User: The target is coenzyme PQQ synthesis protein D (PqqD) from Nocardiopsis.

Target sequence: MTGFTPAPGVRYAGTDDGAMLLDLSAGKFFGLNPTAATMWRFLACGTSPEETALRLASDLGVSAEQLVEDVRSLTAALLDRGLLSEEVSAP

Starting nanobody, numbered sequentially along the chain: QVQLVESGGGSVQAGGSLRLSCAASGKTFSIYLMGWFRQAPGKEREGVAALLLRPRRAYYADSVKGRFTVSLDNAKNTVYLQMNSLKPEDTALYYCAAFRLRRDRDYYFEGLFYWGQGTQVTVSA

Backbone model:
């Protein structure tokens, strides 16, 4: 099964403005607004961007199609910054 | 703009203690996190301790957990690093840093780091 997991050393901290992802040893700090913090929680547990968008859209009463784009964009940003890792299925 | 001024570095023998101070001034109202970083010769800079300001919460690198304590004096905008049970491996140039969020309309924010000049900590065997 393929999904995502937090990169090694990344910590999640709830804040008054949403959340912060931090890897103190690597000096990586990345702020999330409340909506993005919720997206992170689903993604970090292995939920796909598509399913994440569906669950969040239902809760918010908004279009899942637009939210999927937002979740994919966040996922890409997190991968690019080394805050998420893909779980790779064995060949 | 945020200015950070460090003090408290010096030389001690292994097992000793030092307390570093970092006074913040300028546009400090938007600082989200303050922290301490260190760089030993030939190594990359690493984070040692961080203090999230809202809510107040401290984070530590595994190598210093239980020995170092970060704290804040809000009235003075000063963050401290109490370093106990020091080891030769703790020898490094210690930097204070402040992380300021840059607000925008996206789901995430990249921030700006402000750095102090560094203060040397030397721990002899």
């Amino acid at each position: 099964m393929t999904g995502f997991t937090p990169a090694p050393g990344v910590r999640y901290a709830g804040t008054d403005d949403g959340a912060m992802l931090l890897d103190l040893s690597a000096g990586k700090f990345f702020g999330l607004n409340p909506t993005a913090a919720t997206m992170w929680r689903f993604l970090a547990c292995g939920t796909s961007p598509e399913e994440t968008a569906l669950r969040l859209a239902s809760d918010l009463g908004v279009s899942a199609e637009q939210l999927v784009e937002d979740v994919r964009s966040l996922t890409a940003a997190l991968l690019d910054r080394g805050l998420l890792s893909e779980e790779v299925s064995a060949p | 703009q945020v200015q950070l001024v460090e003090s408290g570095g010096g030389s001690v023998q292994a097992g000793g203690s030092l307390r570093l101070s970092c006074a913040a001034s300028g546009k400090t109202f938007s600082i989200y996190l303050m922290g301490w970083f260190r760089q030993a010769p030939g190594k990359e800079r690493e984070g040692v301790a961080a203090l999230l300001l809202r809510p107040r919460r401290a984070y530590y690198a595994d190598s210093v957990k239980g020995r170092f304590t970060v704290s804040l004096d809000n009235a003075k905008n000063t963050v401290y690093l109490q370093m106990n049970s020091l080891k030769p491996e703790d020898t490094a140039l210690y930097y204070c840093a402040a992380f300021r969020l840059r607000r925008d309309r996206d789901y995430y924010f990249e921030g700006l780091f402000y750095w102090g000049q560094g203060t040397q900590v030397t721990v002899s065997a």

All structures and binding outcomes here are computed, not measured.

Round 1 makes D106G, Y108L and F109T in the binder's CDR3. Asp106 grazes target Asn33, Tyr108 rests on target Phe30, Leu74 and Ala77, and Phe109 packs against target Gly31, pairing backbones with it. What happens?

Model: The trio outperforms the start in silico by a wide margin and becomes the reference. Gly106 makes a backbone hydrogen bond to target Asn33, and Thr109 keeps the pairing. Leu108 trades target Leu74 for Leu78 and Leu83, perhaps fitting that hydrophobic patch better, though no change can take sole credit.

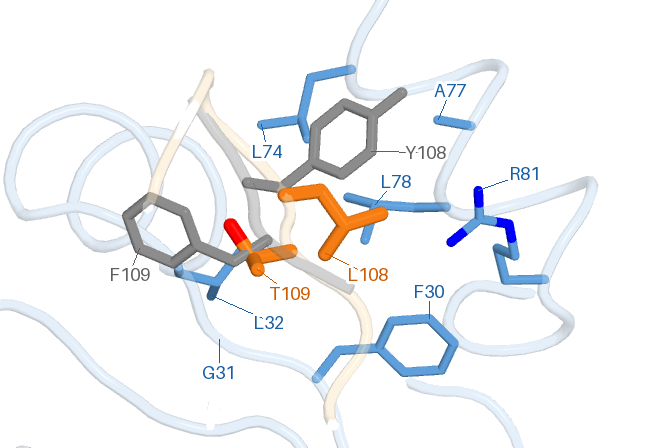
Y108L and F109T near target Phe30, Gly31 and Leu78, with old side chains gray, new ones orange and target residues blue. Each close-up shows one of several predicted models, with close polar atoms joined by dashes; the discussion ignores those that don't recur across predictions.

User: Round 2 is P55E in CDR2, where Pro55 brushes target Gly14 and Thr15.

Model: It matches the reference in silico and is not kept. Glu55 packs on target Thr15, apparently to little effect.

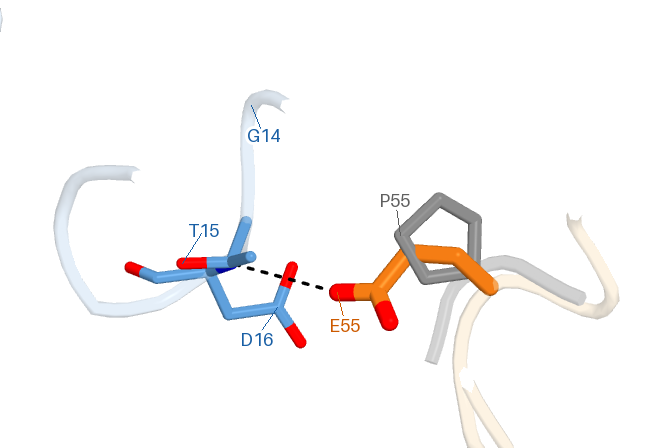
P55E beside target Gly14, Thr15 and Asp16.

User: Round 3 combines P55E with R102D, Y107L and L112T in CDR3. Tyr107 pairs backbones with target Asn33, lies on Thr35, Ala36, Met39 and Asp70, and hydrogen-bonds to Asp70. Binder Arg102 and Leu112 have no lasting contacts.

Model: This set outperforms in silico, so all four carry forward. Leu107 keeps the pairing, gives up the Asp70 hydrogen bond and reaches target Leu74. Glu55 sits near the like-charged target Asp16, while Asp102 and Thr112 stay clear. A better fit of leucine between the target's helices is plausible but not isolated.

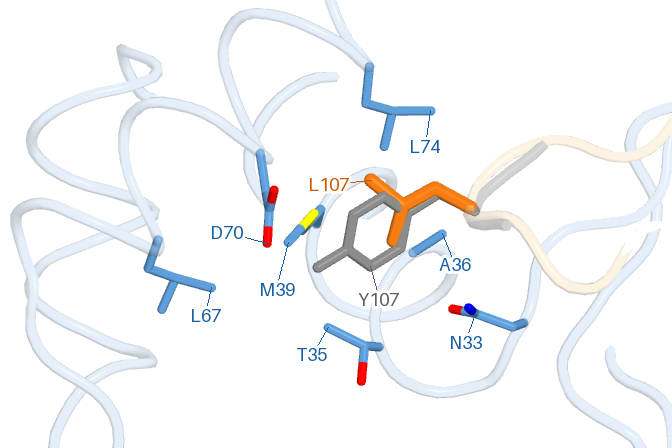
Y107L among target Ala36, Met39, Asp70 and Leu74.

User: Round 4 tries E55N. Glu55 leans on target Thr15, close to Asp16.

Model: In silico, it underperforms the reference. Asn55 hydrogen-bonds to the backbone of target Gly14, but the Thr15 packing goes, as does binder Leu107's contact with target Met39. Those losses may outweigh removing the charge repulsion.

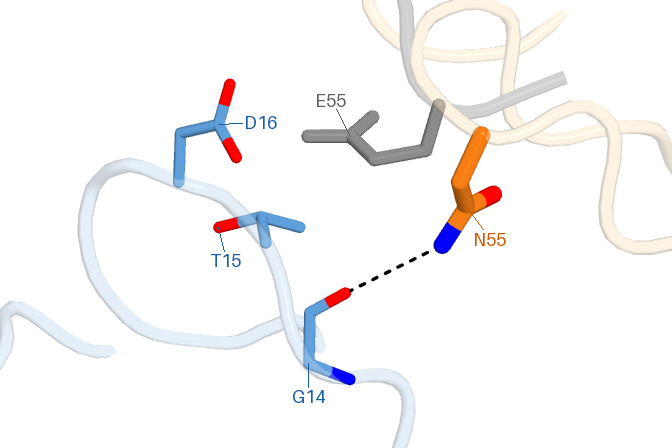
E55N near target Gly14, Thr15 and Asp16.

User: Round 5 brings A50V, F99R, L107N and L108G. Ala50 skims target Leu24 and Phe29, Phe99 covers target Met20 and Phe29, and the two leucines lie against the target's helices.

Model: The variant underperforms severely in silico, with no reliable bound structure. Stripping three hydrophobic contacts at once is a likely cause.

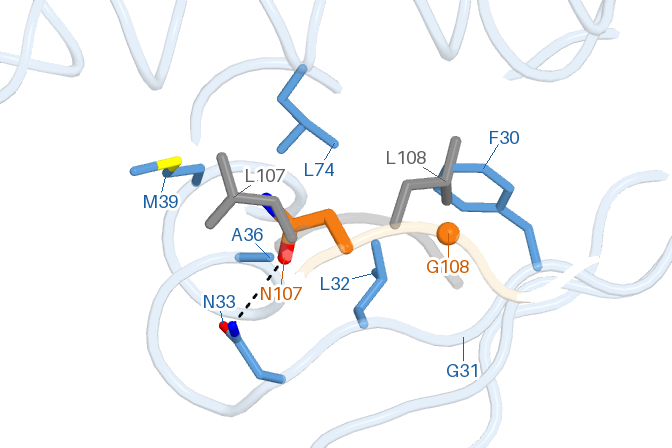
L107N and L108G with target Phe30, Ala36, Met39 and Leu74.

User: Round 6 has Y32P, R57L and L101K. In CDR1, Tyr32 hydrogen-bonds to target Asp17 and touches Met20. Arg57 bonds to target Gly14's backbone, and Leu101 meets target Gly31.

Model: Together they underperform in silico. Pro32 and Leu57 lose touch with the target, while Lys101 forms a salt bridge with target Asp17 and touches Met20. The new charge pair seemingly cannot make up for the rest.

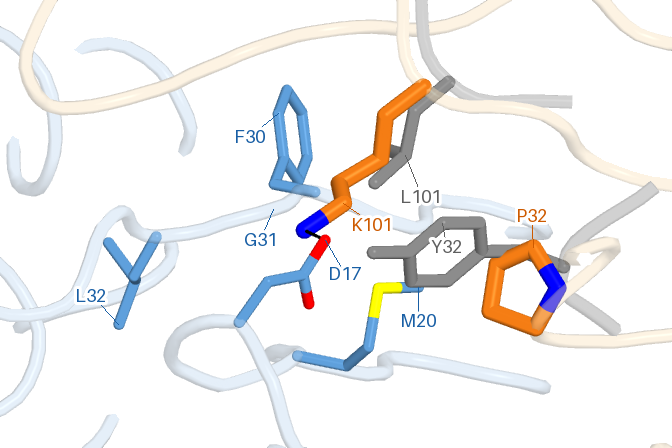
L101K and Y32P near target Asp17, Met20 and Gly31.

User: What about round 7, with L33F, L52I and R54L? Leu33 sits on target Phe29, Leu52 grazes target Ala13 and Met20, and Arg54 grazes target Asp16 and Asp17.

Model: It underperforms heavily in silico, and no dependable complex emerges. Crowding near target Phe29 or losing a positive charge beside the aspartates could contribute, but there are no contacts to check.

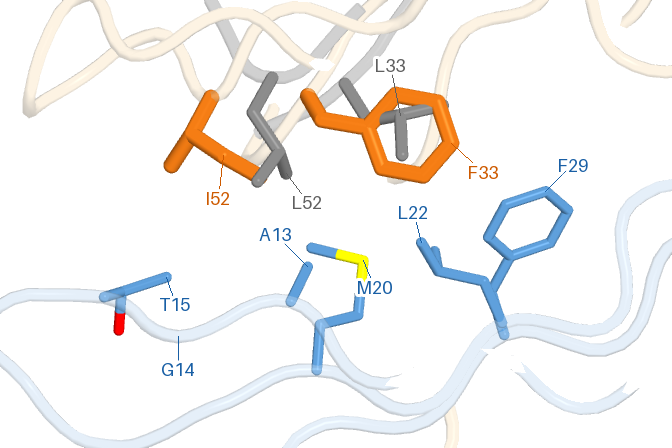
L33F and L52I with target Ala13, Met20 and Phe29.

User: Round 8 is L107W alone. Leu107 pairs with target Asn33 and contacts Ala36, Met39, Asp70 and Leu74.

Model: Tryptophan underperforms leucine in silico. It keeps the pairing and spreads over target Asn33 and Thr35, but misses Leu74, as tyrosine did. The large ring probably cannot settle as deeply.

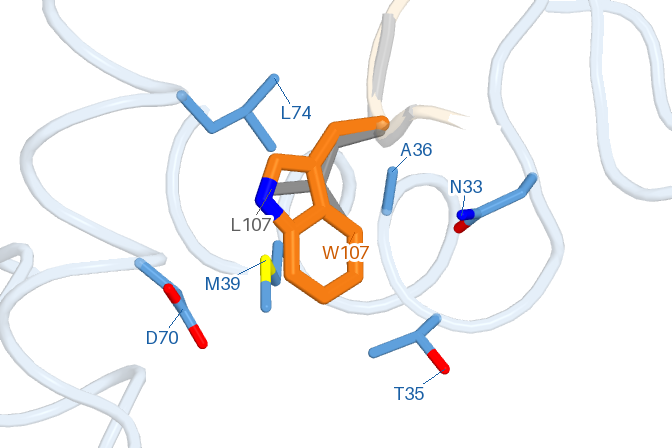
L107W among target Asn33, Thr35, Met39 and Leu74.

User: Round 9 makes Y32N, replacing the tyrosine that bonds to target Asp17 and packs on Met20.

Model: Asn32 outperforms in silico and joins the reference. It hardly reaches target Met20, but binder Leu101 now packs on target Met20 and Phe30. Removing the ring may give that leucine room to settle.

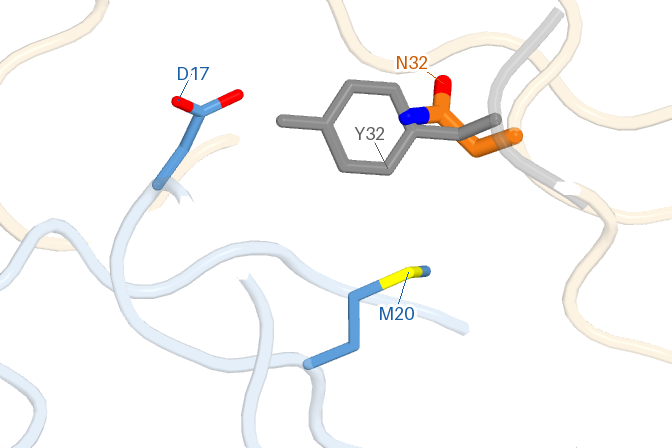
Y32N beside target Asp17 and Met20.

User: Round 10 tries L33F, G106D and L108V. Leu33 contacts target Phe29, Gly106 bonds to target Asn33, and Leu108 touches target Phe30, Ala77 and Leu78.

Model: The result is a design that greatly underperforms in silico. Phe33 holds its contact, but Asp106 loses the hydrogen bond, and Val108 meets target Phe30 and Arg81 without reaching Ala77 or Leu78. Binder Leu101 and Leu107 also shed contacts, suggesting that CDR3 sits less snugly.

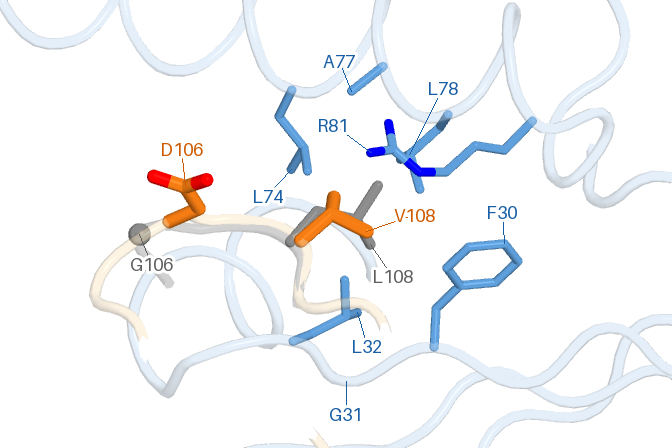
L108V and G106D with target Phe30, Ala77, Leu78 and Arg81.

User: Round 11 is E55Y, where Glu55 rests on target Thr15.

Model: The two run level in silico, so Glu55 stays. Tyr55 keeps that contact, packs on target Asp16 and bonds to its backbone. Extra contacts on this loop seem to add little.

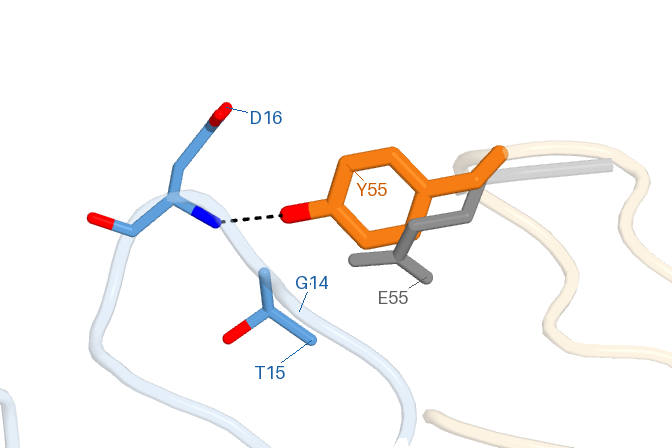
Target Gly14, Thr15 and Asp16 around E55Y.

User: Round 12 makes only L108G, removing the side chain that lies on target Phe30, Ala77 and Leu78.

Model: Glycine underperforms in silico. It merely brushes target Phe30 and Gly31, and binder Leu101 loses Phe30 too. Leaving this hydrophobic patch uncovered is the likely cost.

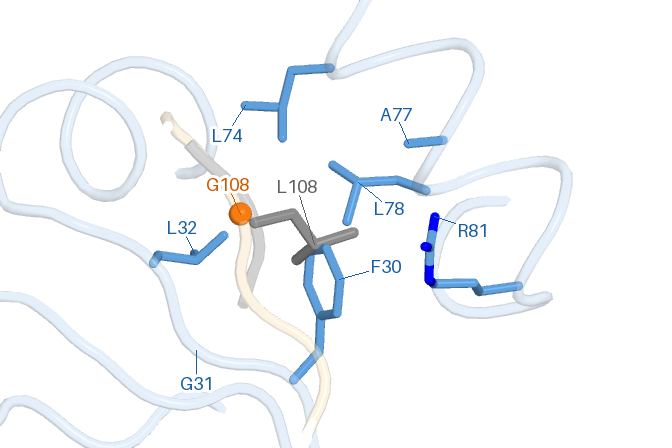
L108G facing target Phe30, Ala77 and Leu78.

User: Round 13 combines G106P, L107F and L108R. Gly106 and Leu107 both bond to target Asn33, and Leu107 and Leu108 pack against the target's helices.

Model: In silico, this underperforms by a long way. Pro106 retains a backbone bond, but Phe107 loses its pairing and keeps only target Leu74. Arg108 lies on target Phe30 and Leu74, where its charge is probably ill suited.

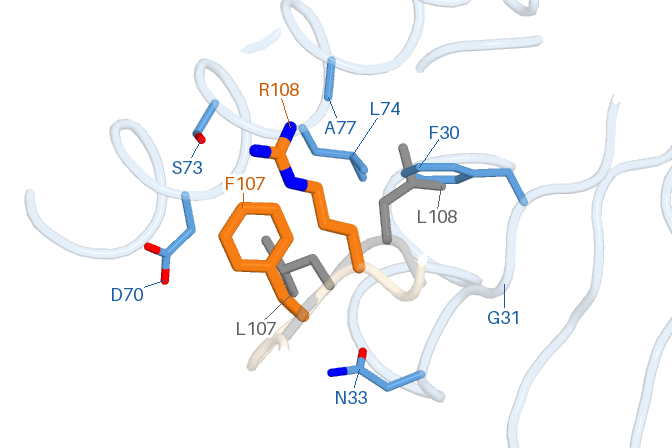
L107F and L108R near target Phe30, Asn33 and Leu74.

User: Round 14 has N32L, R57H and Y59R. Asn32 skims target Met20, Arg57 bonds to target Gly14's backbone, and Tyr59 lies on target Arg11 and Leu22.

Model: It underperforms drastically in silico, without a trustworthy binding pose. Arg59 might repel target Arg11, though the other changes could matter as much.

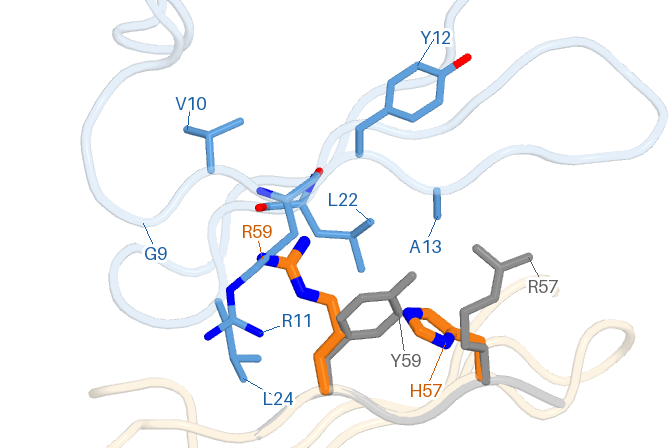
Y59R and R57H, laid onto the earlier design's pose, near target Arg11, Ala13 and Leu22.

User: Round 15 brings F99L, L108D and F113Y. Phe99 touches target Met20 and Phe29, Leu108 fills the patch by target Phe30, and Phe113 covers target Gly27 and Phe29.

Model: These underperform sharply in silico. Leu99 keeps both partners, while Tyr113 leaves target Gly27 and bonds to Phe29's backbone. Asp108 touches target Leu74 and forms a salt bridge with Arg81, but abandons Phe30, Ala77 and Leu78, probably a poor exchange.

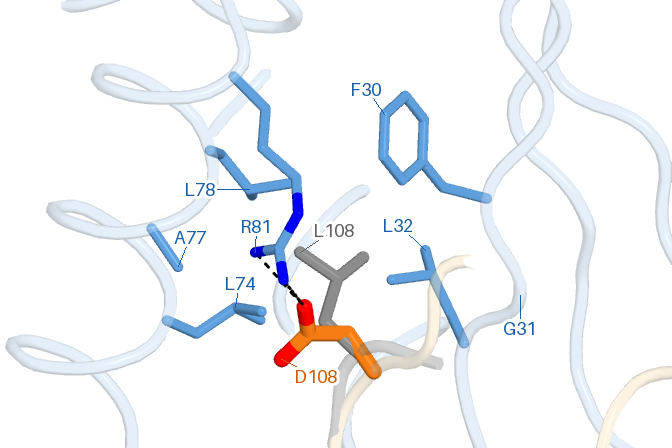
L108D near target Phe30, Leu74 and Arg81.

User: Round 16 makes L33M, R57Y, L108F and F113W. Leu33 and Phe113 share target Phe29, Arg57 bonds to target Gly14, and Leu108 meets target Phe30, Ala77 and Leu78.

Model: The combination underperforms in silico. Met33 and Trp113 keep their partners, Tyr57 trades its bond for packing on target Ala13, and Phe108 adds target Leu74, Arg81 and Leu83. However, binder Phe37, Tyr60 and Leu101 lose contacts, so the added bulk may shift the nanobody.

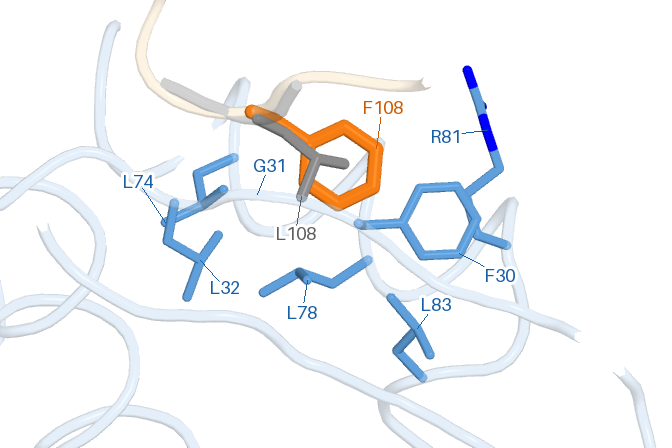
L108F among target Phe30, Leu74, Leu78 and Leu83.

User: Round 17 is F113A, trimming the ring that rests on target Gly27 and Phe29.

Model: Alone, it underperforms by a large margin in silico. Ala113 makes no stable contact, and binder Phe99, Leu107 and Thr109 each lose one. The ring appears to steady the whole CDR3 loop on the target.

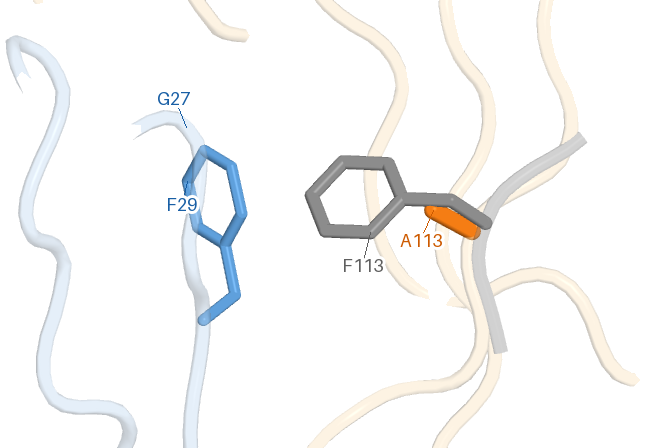
F113A opposite target Gly27 and Phe29.

User: Round 18 tries L33F, R54N, T109V and F113W. Leu33 and Phe113 contact target Phe29, Arg54 has a salt bridge with target Asp17 in the reference, and Thr109 pairs with target Gly31.

Model: This group underperforms in silico. Val109 preserves the pairing, but Asn54 loses the salt bridge. Phe33 and Trp113 both touch target Phe29 while binder Phe37 loses it, hinting at crowding. Binder Leu107's bond to target Asn33 also disappears.

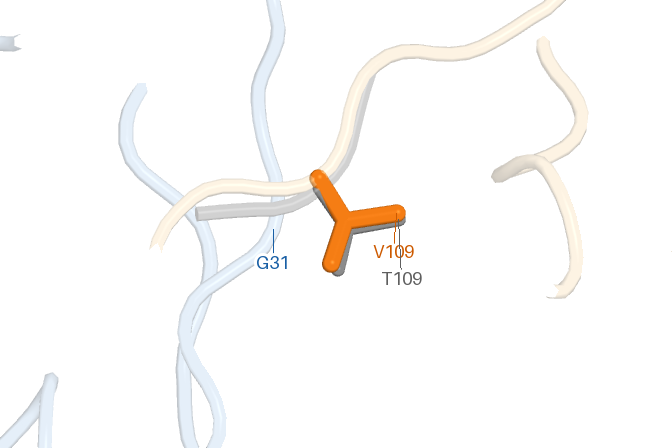
T109V against target Gly31.

User: Round 19 has T28I, T109S, T112Y and F113Y. Thr28 and Thr112 have no persistent contacts, Thr109 pairs with target Gly31, and Phe113 lies on target Gly27 and Phe29.

Model: It ties with the reference in silico and is not adopted. Ile28 and Tyr112 stay off the target, and Ser109 keeps the pairing. Tyr113 packs on target Phe29 and bonds to its backbone, so a similar ring seems tolerated.

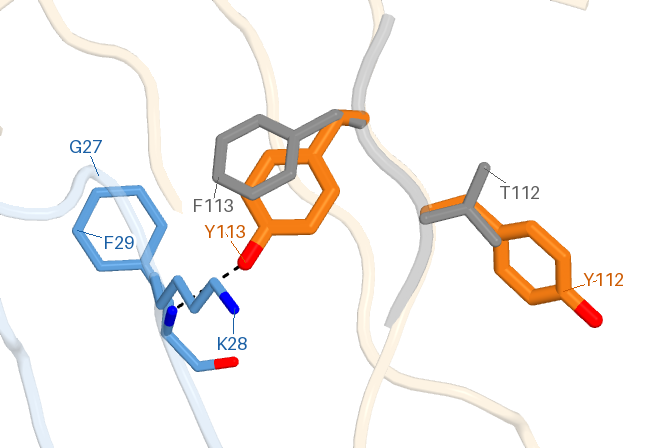
F113Y and T112Y with target Gly27, Lys28 and Phe29.

User: Which design comes out best, and what does this target want?

Model: The round 9 design, which far outperforms the start in silico with a confidently predicted interface. It carries Y32N, P55E, R102D, D106G, Y107L, Y108L, F109T and L112T.

Final sequence: QVQLVESGGGSVQAGGSLRLSCAASGKTFSINLMGWFRQAPGKEREGVAALLLRERRAYYADSVKGRFTVSLDNAKNTVYLQMNSLKPEDTALYYCAAFRLDRDRGLLTEGTFYWGQGTQVTVSA

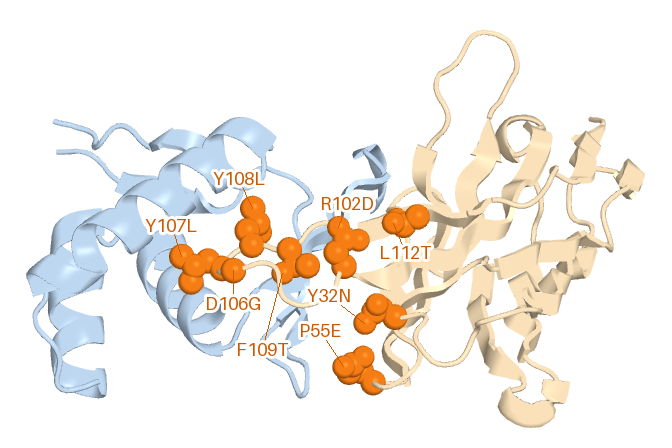
The final complex, with the target pale blue, the binder pale orange and side chains differing from the start as orange spheres.

The predictions favor a CDR3 that pairs its backbone with target Gly31 and Asn33, with glycine at binder position 106 and a small side chain at 109. They favor leucine at 107, reaching target Met39 and Leu74, and at 108, covering target Phe30, Ala77 and Leu78. Position 113 wants a phenylalanine-sized ring on target Phe29, which binder Leu33, Phe37 and Phe99 also surround.

Asparagine beats tyrosine at binder position 32, apparently making room for Leu101. The best model also keeps salt bridges from binder Arg54 to target Asp17 and from binder Glu110 to target Arg81, though neither is tested alone.

The predictions argue against Asn55, Trp107, Gly108 and Ala113 in the binder individually. Charged residues at 108 and phenylalanine at 33 appear only in losing combinations, so they are suspect on weaker evidence.